A nanobody against a tetratricopeptide repeat protein

The target was a tetratricopeptide repeat protein from Alphaproteobacteria, or possibly one domain of it. Its binding site was mostly helical, with some loop residues, and mixed nonpolar side chains with polar and charged ones.

Target sequence: MIKHKSEPIISHNSWDALMVLAFFLIDAQRVEKALSILKGMHHINDQDEQVHKLLAYGHFQNGDAAQCLSHIDQFYKLIDDKQAIDGLEILRARALALQGDLQKAQDILERINKG

Starting nanobody (VHH) sequence: QVQLQESGGGLVQAGGSLTLSCAVSGLPLLGSPMGWFRQAPGKEREFVAAIVVLFGDTYYTDSVKGRFTISRDNAKNTVFLQMNSLKPEDTAVYYCAARNSLSIKYLRRAGYYDYWGQGTQVTVSS

Folding the sequences together gives this model.
């Protein structure tokens, strides 16, 4: 039995500020600090789709393709929109290539290019 | 206090182009999703496009994809909607909207947005 409260421990403004900080840390190639922040946020609330997106980027940058792919899948499960997002599908292709799944990676990129 | 002001609407021939602008004050654009909605006479307000400024992601309703482009000028705190290949069906009042959150879970839903401009009329003649 899982007991989770949906009440925020951190205000929305502070929560969003932590995501912005994690984004800039990923951009600055400080991925270990970014992942530390994001994993803490994820422990508090595992239903934030933007935290999943940042975790996917951070894990890819850290060489963990499996975690990248898992977080991409969770992102799509959490949004109300079924449309593929090109940037995130490119990330998926890169993670698949990192795992050696080159045909799957190429199939994704061909779909994006065909529009 | 957050304020959003649209501009750039007007009358244009079918096939033509217009650029809408949304000037934002009181809200940091870097963190907040911004969207464009439109409302034709007798119809409900509908989603057109959105941008998550910090991440650069853009979202479009199917009927405008490939014709409209949402973008941002960070220096001017301004969000743009470039509308090309306009059709009479694009005739509507266009509204700029902003969220007080980075979440995109319900990005296409008007009720998900906290702040709204007053709207600018776009009329596309056949």
């Amino acid at each position: 039995m899982i007991k989770h409260k949906s009440e925020p421990i951190i205000s929305h403004n502070s929560w969003d500020a932590l995501m912005v900080l994690a984004f800039f840390l990923i951009d600055a190639q400080r991925v270990e600090k970014a992942l530390s922040i994001l994993k803490g946020m994820h422990h508090i609330n595992d239903q934030d789709e933007q935290v999943h997106k940042l975790l996917a980027y951070g894990h890819f940058q850290n060489g963990d393709a499996a975690q990248c792919l898992s977080h991409i899948d969770q992102f799509y499960k959490l949004i109300d929109d079924k449309q593929a997002i090109d940037g995130l599908e490119i990330l998926r292709a890169r993670a698949l290539a990192l795992q050696g799944d080159l045909q799957k990676a190429q199939d994704i990129l061909e779909r994006i290019n065909k529009g | 206090q957050v304020q959003l002001q649209e501009s750039g609407g007007g009358l244009v021939q079918a096939g033509g182009s217009l650029t809408l602008s949304c000037a934002v004050s009181g809200l940091p654009l870097l963190g907040s999703p911004m969207g464009w909605f439109r409302q034709a006479p007798g119809k409900e307000r509908e989603f057109v496009a959105a941008i998550v400024v910090l991440f650069g992601d853009t979202y479009y309703t199917d009927s405008v994809k490939g014709r409209f482009t949402i973008s941002r000028d960070n220096a001017k705190n301004t969000v743009f909607l470039q509308m090309n290949s306009l059709k009479p069906e694009d005739t509507a009042v266009y509204y700029c909207a902003a969220r007080n959150s980075l979440s995109i879970k319900y990005l296409r839903r008007a009720g998900y947005y906290d702040y709204w401009g007053q709207g600018t009329q776009v009329t596309v003649s056949s």

All structures and effects on binding described here came from computational prediction, and none was measured in a laboratory. Residues are numbered sequentially along each chain, without an antibody numbering scheme.

The starting binder made contact mainly through two loops. In CDR2, Leu54 and Phe55 lay against the nonpolar surface around target Phe23, and Asp57 formed a salt bridge with target Lys53. CDR3 ran from target Asp16 and Met19, past Glu49 and Phe75, to Asp80 and Asp81. Each design was made from the running best and compared with it.

1. Changing binder Pro28 to Asn in CDR1 left the ranking about the same. Neither residue made steady contact with the target, so there was little to gain or lose directly. The starting design remained the running best.

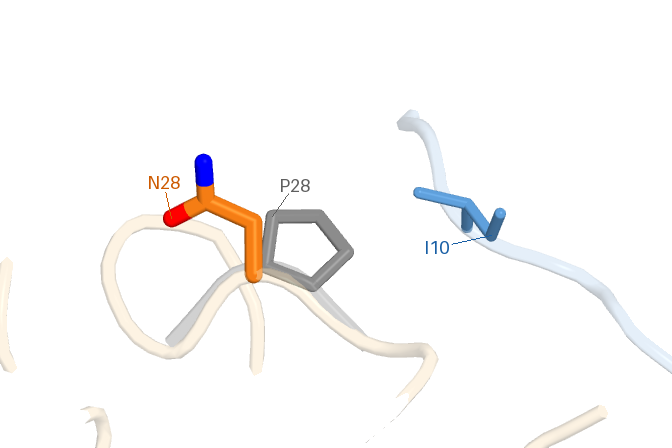
Binder Pro28 to Asn, with the old binder laid onto the new pose, the old side chain in gray, the new one in orange and target Ile10 in blue. Dashes in these pictures mark polar contacts in a single prediction; the text goes by what most predictions agree on, which may be fewer bonds.

2. Binder Leu102 to Lys, in CDR3, ranked lower and was dropped. The leucine had rested against target Asp16 and Met19, and its backbone had hydrogen-bonded to target Gln50. Lysine might in principle have paired with the aspartate, but no reliable pose emerged, suggesting that nonpolar packing mattered more here.

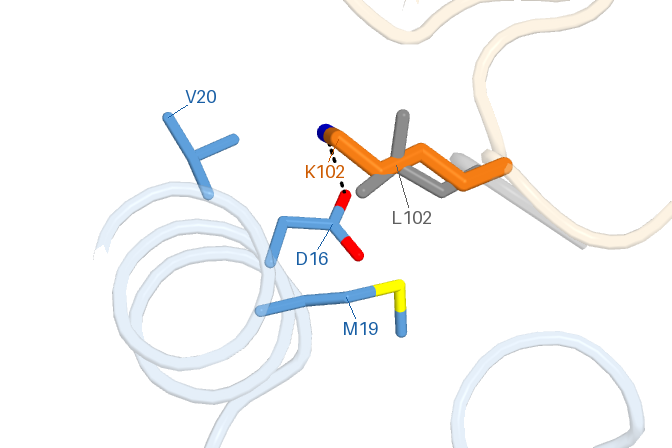
Binder Leu102 to Lys, with target Asp16, Met19 and Val20.

3. The design with binder Ser103 changed to Asp scored below the running best. The serine's hydrogen bond to target Glu49 gave way to two negative charges close together. Their repulsion probably outweighed the contacts gained by binder Lys105, which included a salt bridge to the same glutamate.

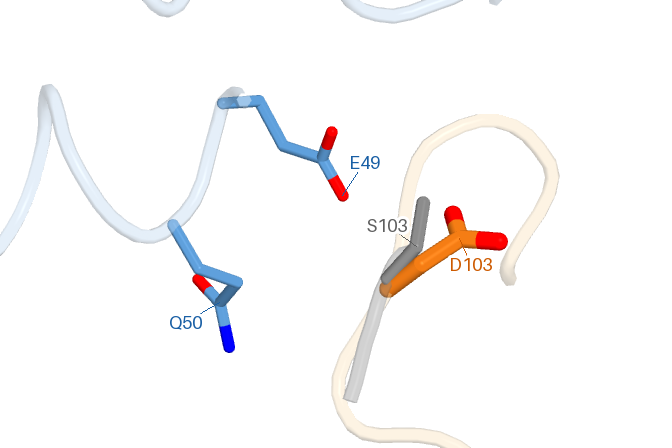
Binder Ser103 to Asp, with target Glu49 and Gln50.

4. Binder Ile104 to Tyr was predicted to destabilize the complex greatly. The isoleucine had fitted against target Glu49 and Phe75, with a backbone hydrogen bond to the glutamate. The variant could not be placed with confidence, perhaps because the space was too small for a rigid aromatic ring.

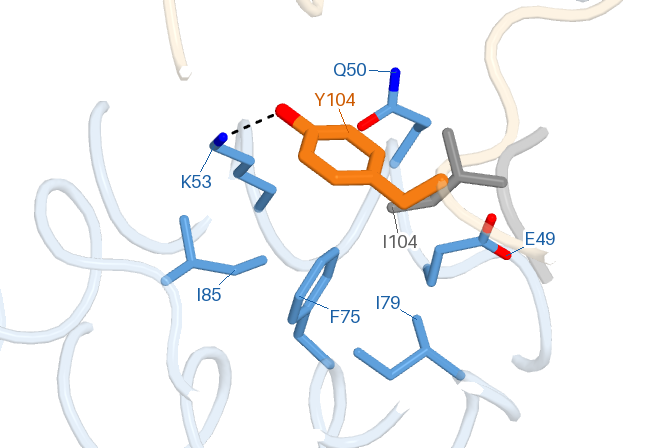
Binder Ile104 to Tyr, with target residues including Glu49, Phe75 and Ile79.

5. Two binder edits, Asp57 to Ser and Lys105 to Gly, together ranked far lower. The aspartate had paired with target Lys53, while the lysine had touched target Leu78 and made backbone hydrogen bonds to target Glu49 and Asp80. The new pose was uncertain, and the lost charge pair, a looser CDR3 or both could have been responsible.

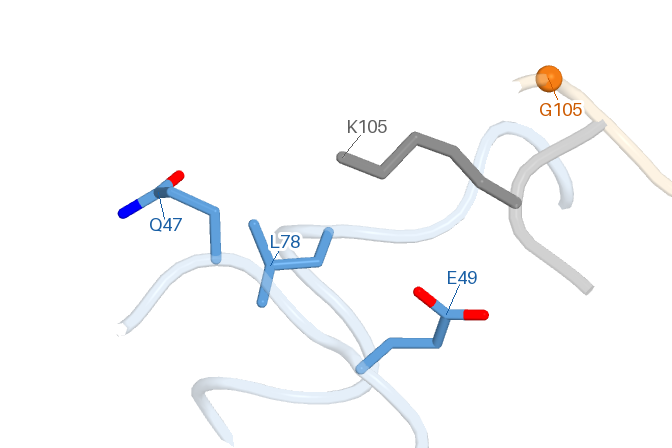
Binder Lys105 to Gly, laid onto the earlier design's pose, with target Gln47, Glu49 and Leu78.

6. Binder Leu102 to Gly combined with Ile104 to Leu was expected to hurt badly. One edit removed the side chain that had met target Asp16 and Met19, and the other moved the branch point of the one beside target Phe75. No dependable pose was found, and the two effects could not be separated.

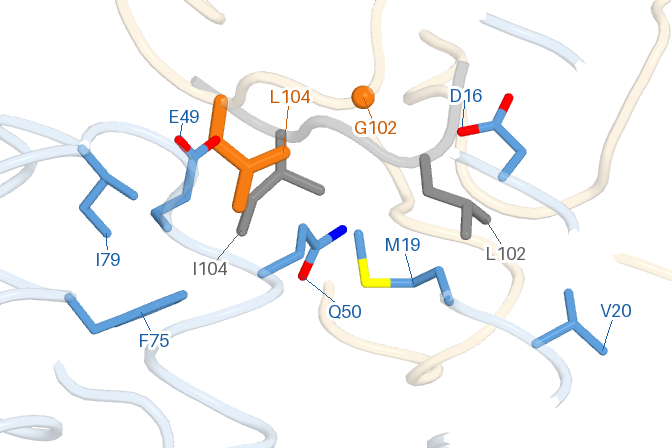
Binder Leu102 to Gly and Ile104 to Leu, with target residues including Asp16, Met19, Glu49 and Phe75.

7. With binder Pro28 to Asn and Tyr106 to Gly, the design ranked higher and became the running best. The tyrosine had leaned on target Asp80, whereas the glycine hydrogen-bonded to it through the backbone. Binder Lys105 traded its backbone bonds to target Glu49 and Asp80 for packing against Glu49 and a bond to the backbone of target Gln47. Since Asn28 alone had been neutral, the glycine was the likelier cause, perhaps by letting CDR3 settle differently. Both edits were carried forward.

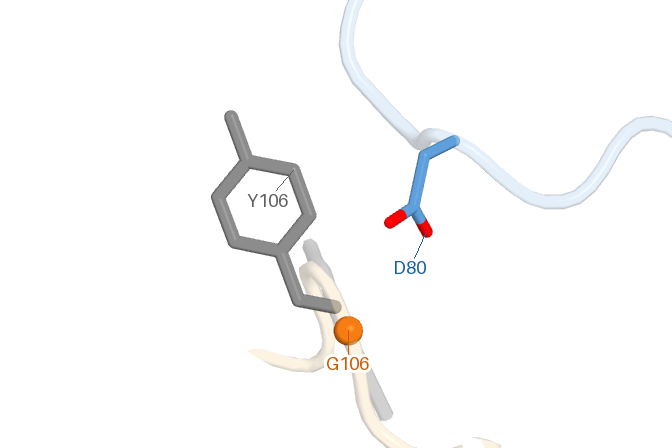
Binder Tyr106 to Gly, with target Asp80.

8. Binder Leu107 to Ile scored about level with the running best and was not kept. The leucine had only grazed target Asp81, and the isoleucine made no lasting contact, consistent with a position at the margin of the interface.

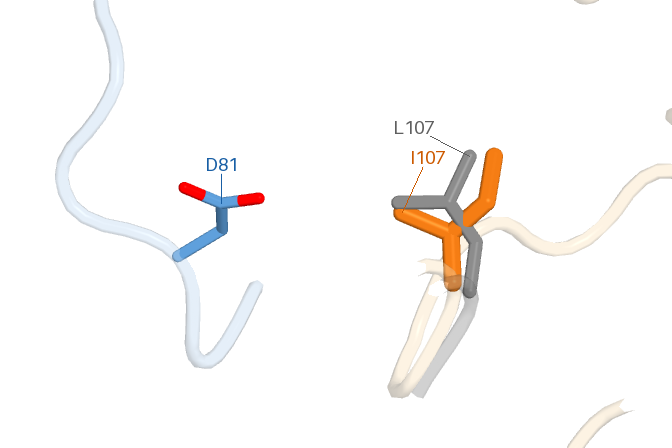
Binder Leu107 to Ile, with target Asp81.

9. Pairing binder Leu102 to Gly with Leu107 to Ala gave a design that scored far below the running best. It had no reliable pose. Leu102 had packed against target Asp16 and Met19 and made backbone hydrogen bonds to target Asp16 and Gln50. Its loss seemed a likelier cause than that of the marginal Leu107, although neither edit was tested alone.

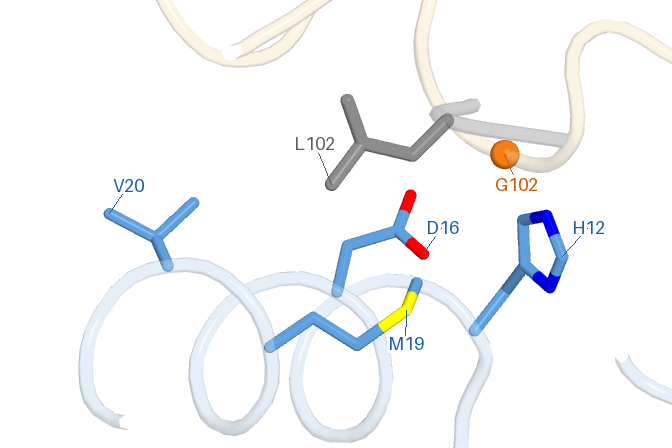
Binder Leu102 to Gly, laid onto the earlier design's pose, with target His12, Asp16, Met19 and Val20.

10. Binder Ser101 to Arg, in CDR3, was predicted to stabilize the complex and joined the running best. The serine had scarcely reached target His12 and Asp16. Arginine packed against both, hydrogen-bonded to the histidine and formed a salt bridge with the aspartate. Its length and positive charge apparently more than repaid the loss of the bond between binder Gly106 and target Asp80.

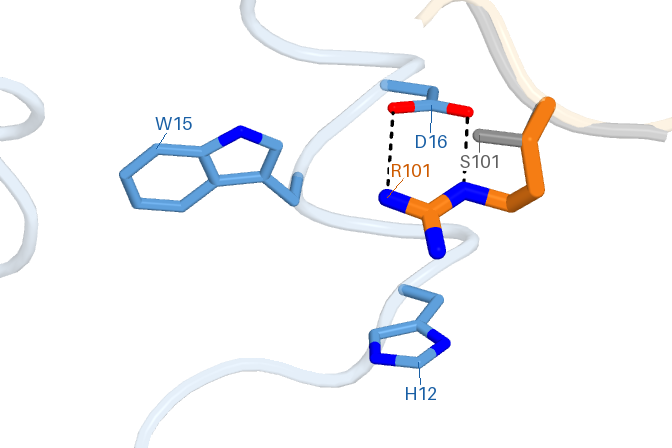
Binder Ser101 to Arg, with target His12, Trp15 and Asp16.

11. The design carrying binder Leu54 to Asn and Leu102 to Asp ranked far lower. The first leucine had covered target Val20 and Phe23, and the second target Asp16 and Met19. Polar replacements probably suited these surfaces poorly, and the new aspartate may have repelled target Asp16. The pose was uncertain, however, and neither edit could be singled out.

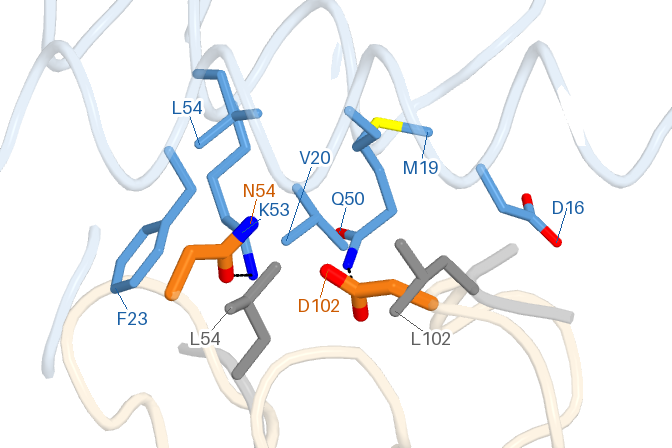
Binder Leu54 to Asn and Leu102 to Asp, with target residues including Asp16, Met19, Val20 and Phe23.

12. Binder Ser103 to Asn was expected to hurt and was set aside. Asparagine lost the hydrogen bond to target Glu49 and only brushed that residue and target Gln50. Binder Lys105 regained a backbone bond to target Glu49 but lost its packing and its bond to target Gln47. As both Asp and neutral Asn fell short of serine, the fit of the small hydroxyl probably mattered as well as charge.

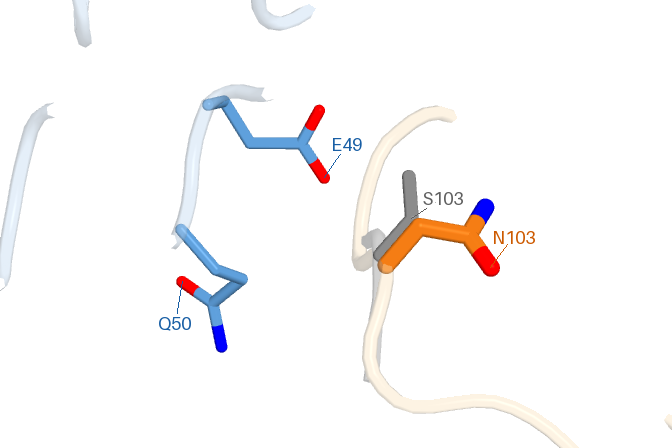
Binder Ser103 to Asn, with target Glu49 and Gln50.

13. Binder Tyr59 to His, in CDR2, scored above the running best and was carried forward. Both rings lay against target Ile85, so that contact did not explain the gain. A shift nearby may have contributed. Binder Leu54 left target Val20, met target Leu54 and made a backbone hydrogen bond to target Lys53, while binder Phe55 exchanged target Gln50 for Tyr57. Binder Leu30 also lost contact with target Phe24.

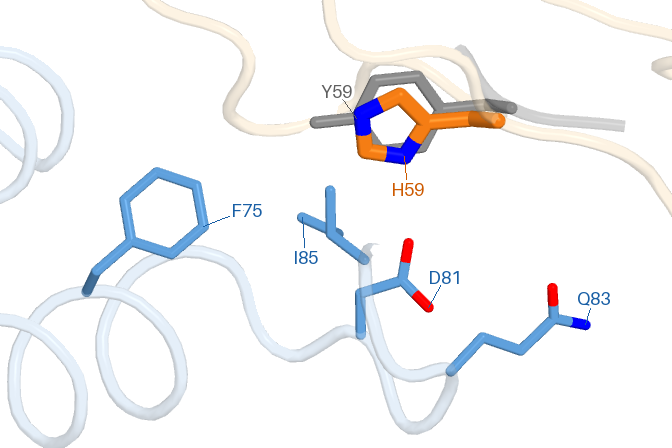
Binder Tyr59 to His, with target Phe75, Asp81, Gln83 and Ile85.

14. Returning binder Arg101 to Ser was predicted to destabilize the complex markedly. The hydrogen bond to target His12, the salt bridge to target Asp16 and the packing against both dwindled to faint contact. A regained backbone bond from binder Leu102 to target Gln50 did not compensate, and the arginine stayed.

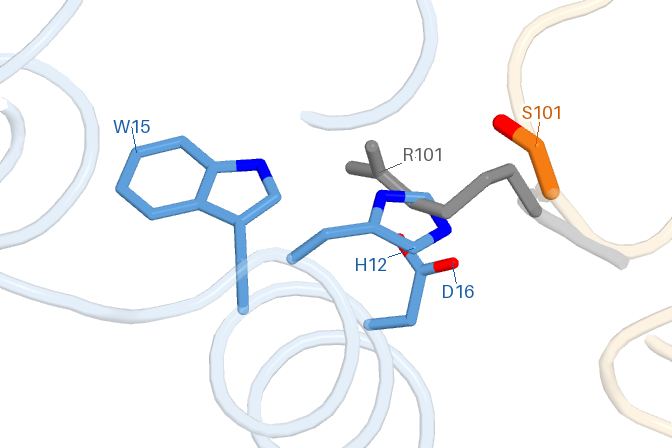
Binder Arg101 to Ser, with target His12, Trp15 and Asp16.

15. Binder Ile104 to Val ranked lower. Valine kept the backbone bond to target Glu49 and the packing against target Glu49 and Phe75, but with one carbon fewer it no longer reached target Ile79. Together with the tyrosine result, this suggested a space closely matched to isoleucine.

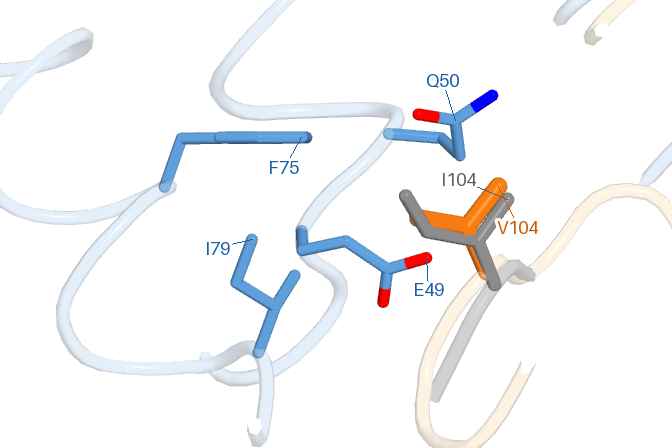
Binder Ile104 to Val, with target Glu49, Gln50, Phe75 and Ile79.

16. Binder His59 to Ile with Lys105 to Tyr scored far below the running best. The histidine had contacted target Ile85, and the lysine had lain along target Glu49 and Leu78 while bonding to the backbone of target Gln47. The variant could not be placed reliably. Both designs that replaced Lys105 fared badly, but each carried a second edit, so its role remained unproven.

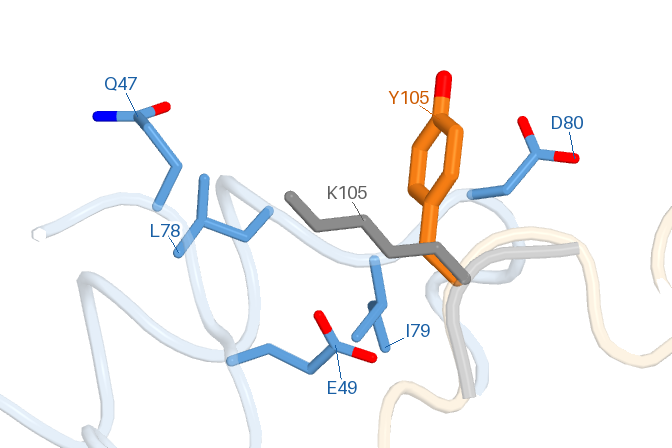
Binder Lys105 to Tyr, with target residues including Gln47, Glu49 and Leu78.

The best overall was design 13, which ranked far higher than the start and had a confidently predicted interface. It carried Pro28 to Asn, Tyr59 to His, Ser101 to Arg and Tyr106 to Gly.

Final sequence: QVQLQESGGGLVQAGGSLTLSCAVSGLNLLGSPMGWFRQAPGKEREFVAAIVVLFGDTHYTDSVKGRFTISRDNAKNTVFLQMNSLKPEDTAVYYCAARNRLSIKGLRRAGYYDYWGQGTQVTVSS

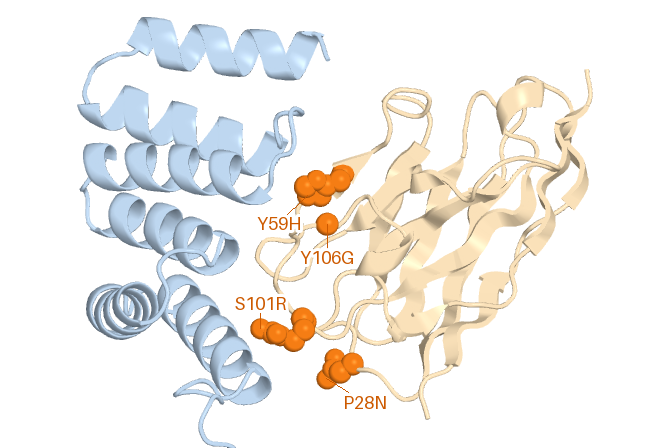
The whole final complex, with the target in pale blue, the binder in pale orange and the side chains that differ from the start as orange spheres.

In CDR3, the predictions favored a long, positive Arg101 for target His12 and Asp16, a nonpolar Leu102 against target Met19, a small Ser103 hydrogen-bonded to target Glu49, and an Ile104 reaching target Phe75 and Ile79. Glycine appeared preferable at binder position 106, while the single edits at 28 and 107 mattered little. Binder Lys105 lay along target Glu49 and Leu78, and binder Arg108 paired with target Asp81, although neither was tested alone.

In CDR2, the predictions favored His59 over tyrosine beside target Ile85. The best design also kept nonpolar Leu54 and Phe55 over target Phe23 and acidic Asp57 opposite target Lys53, though their individual contributions were not isolated. The predictions argued against lysine at binder position 102, Asp or Asn at 103, a much larger or a shorter side chain at 104, and combinations that stripped away the interface leucines or made them polar.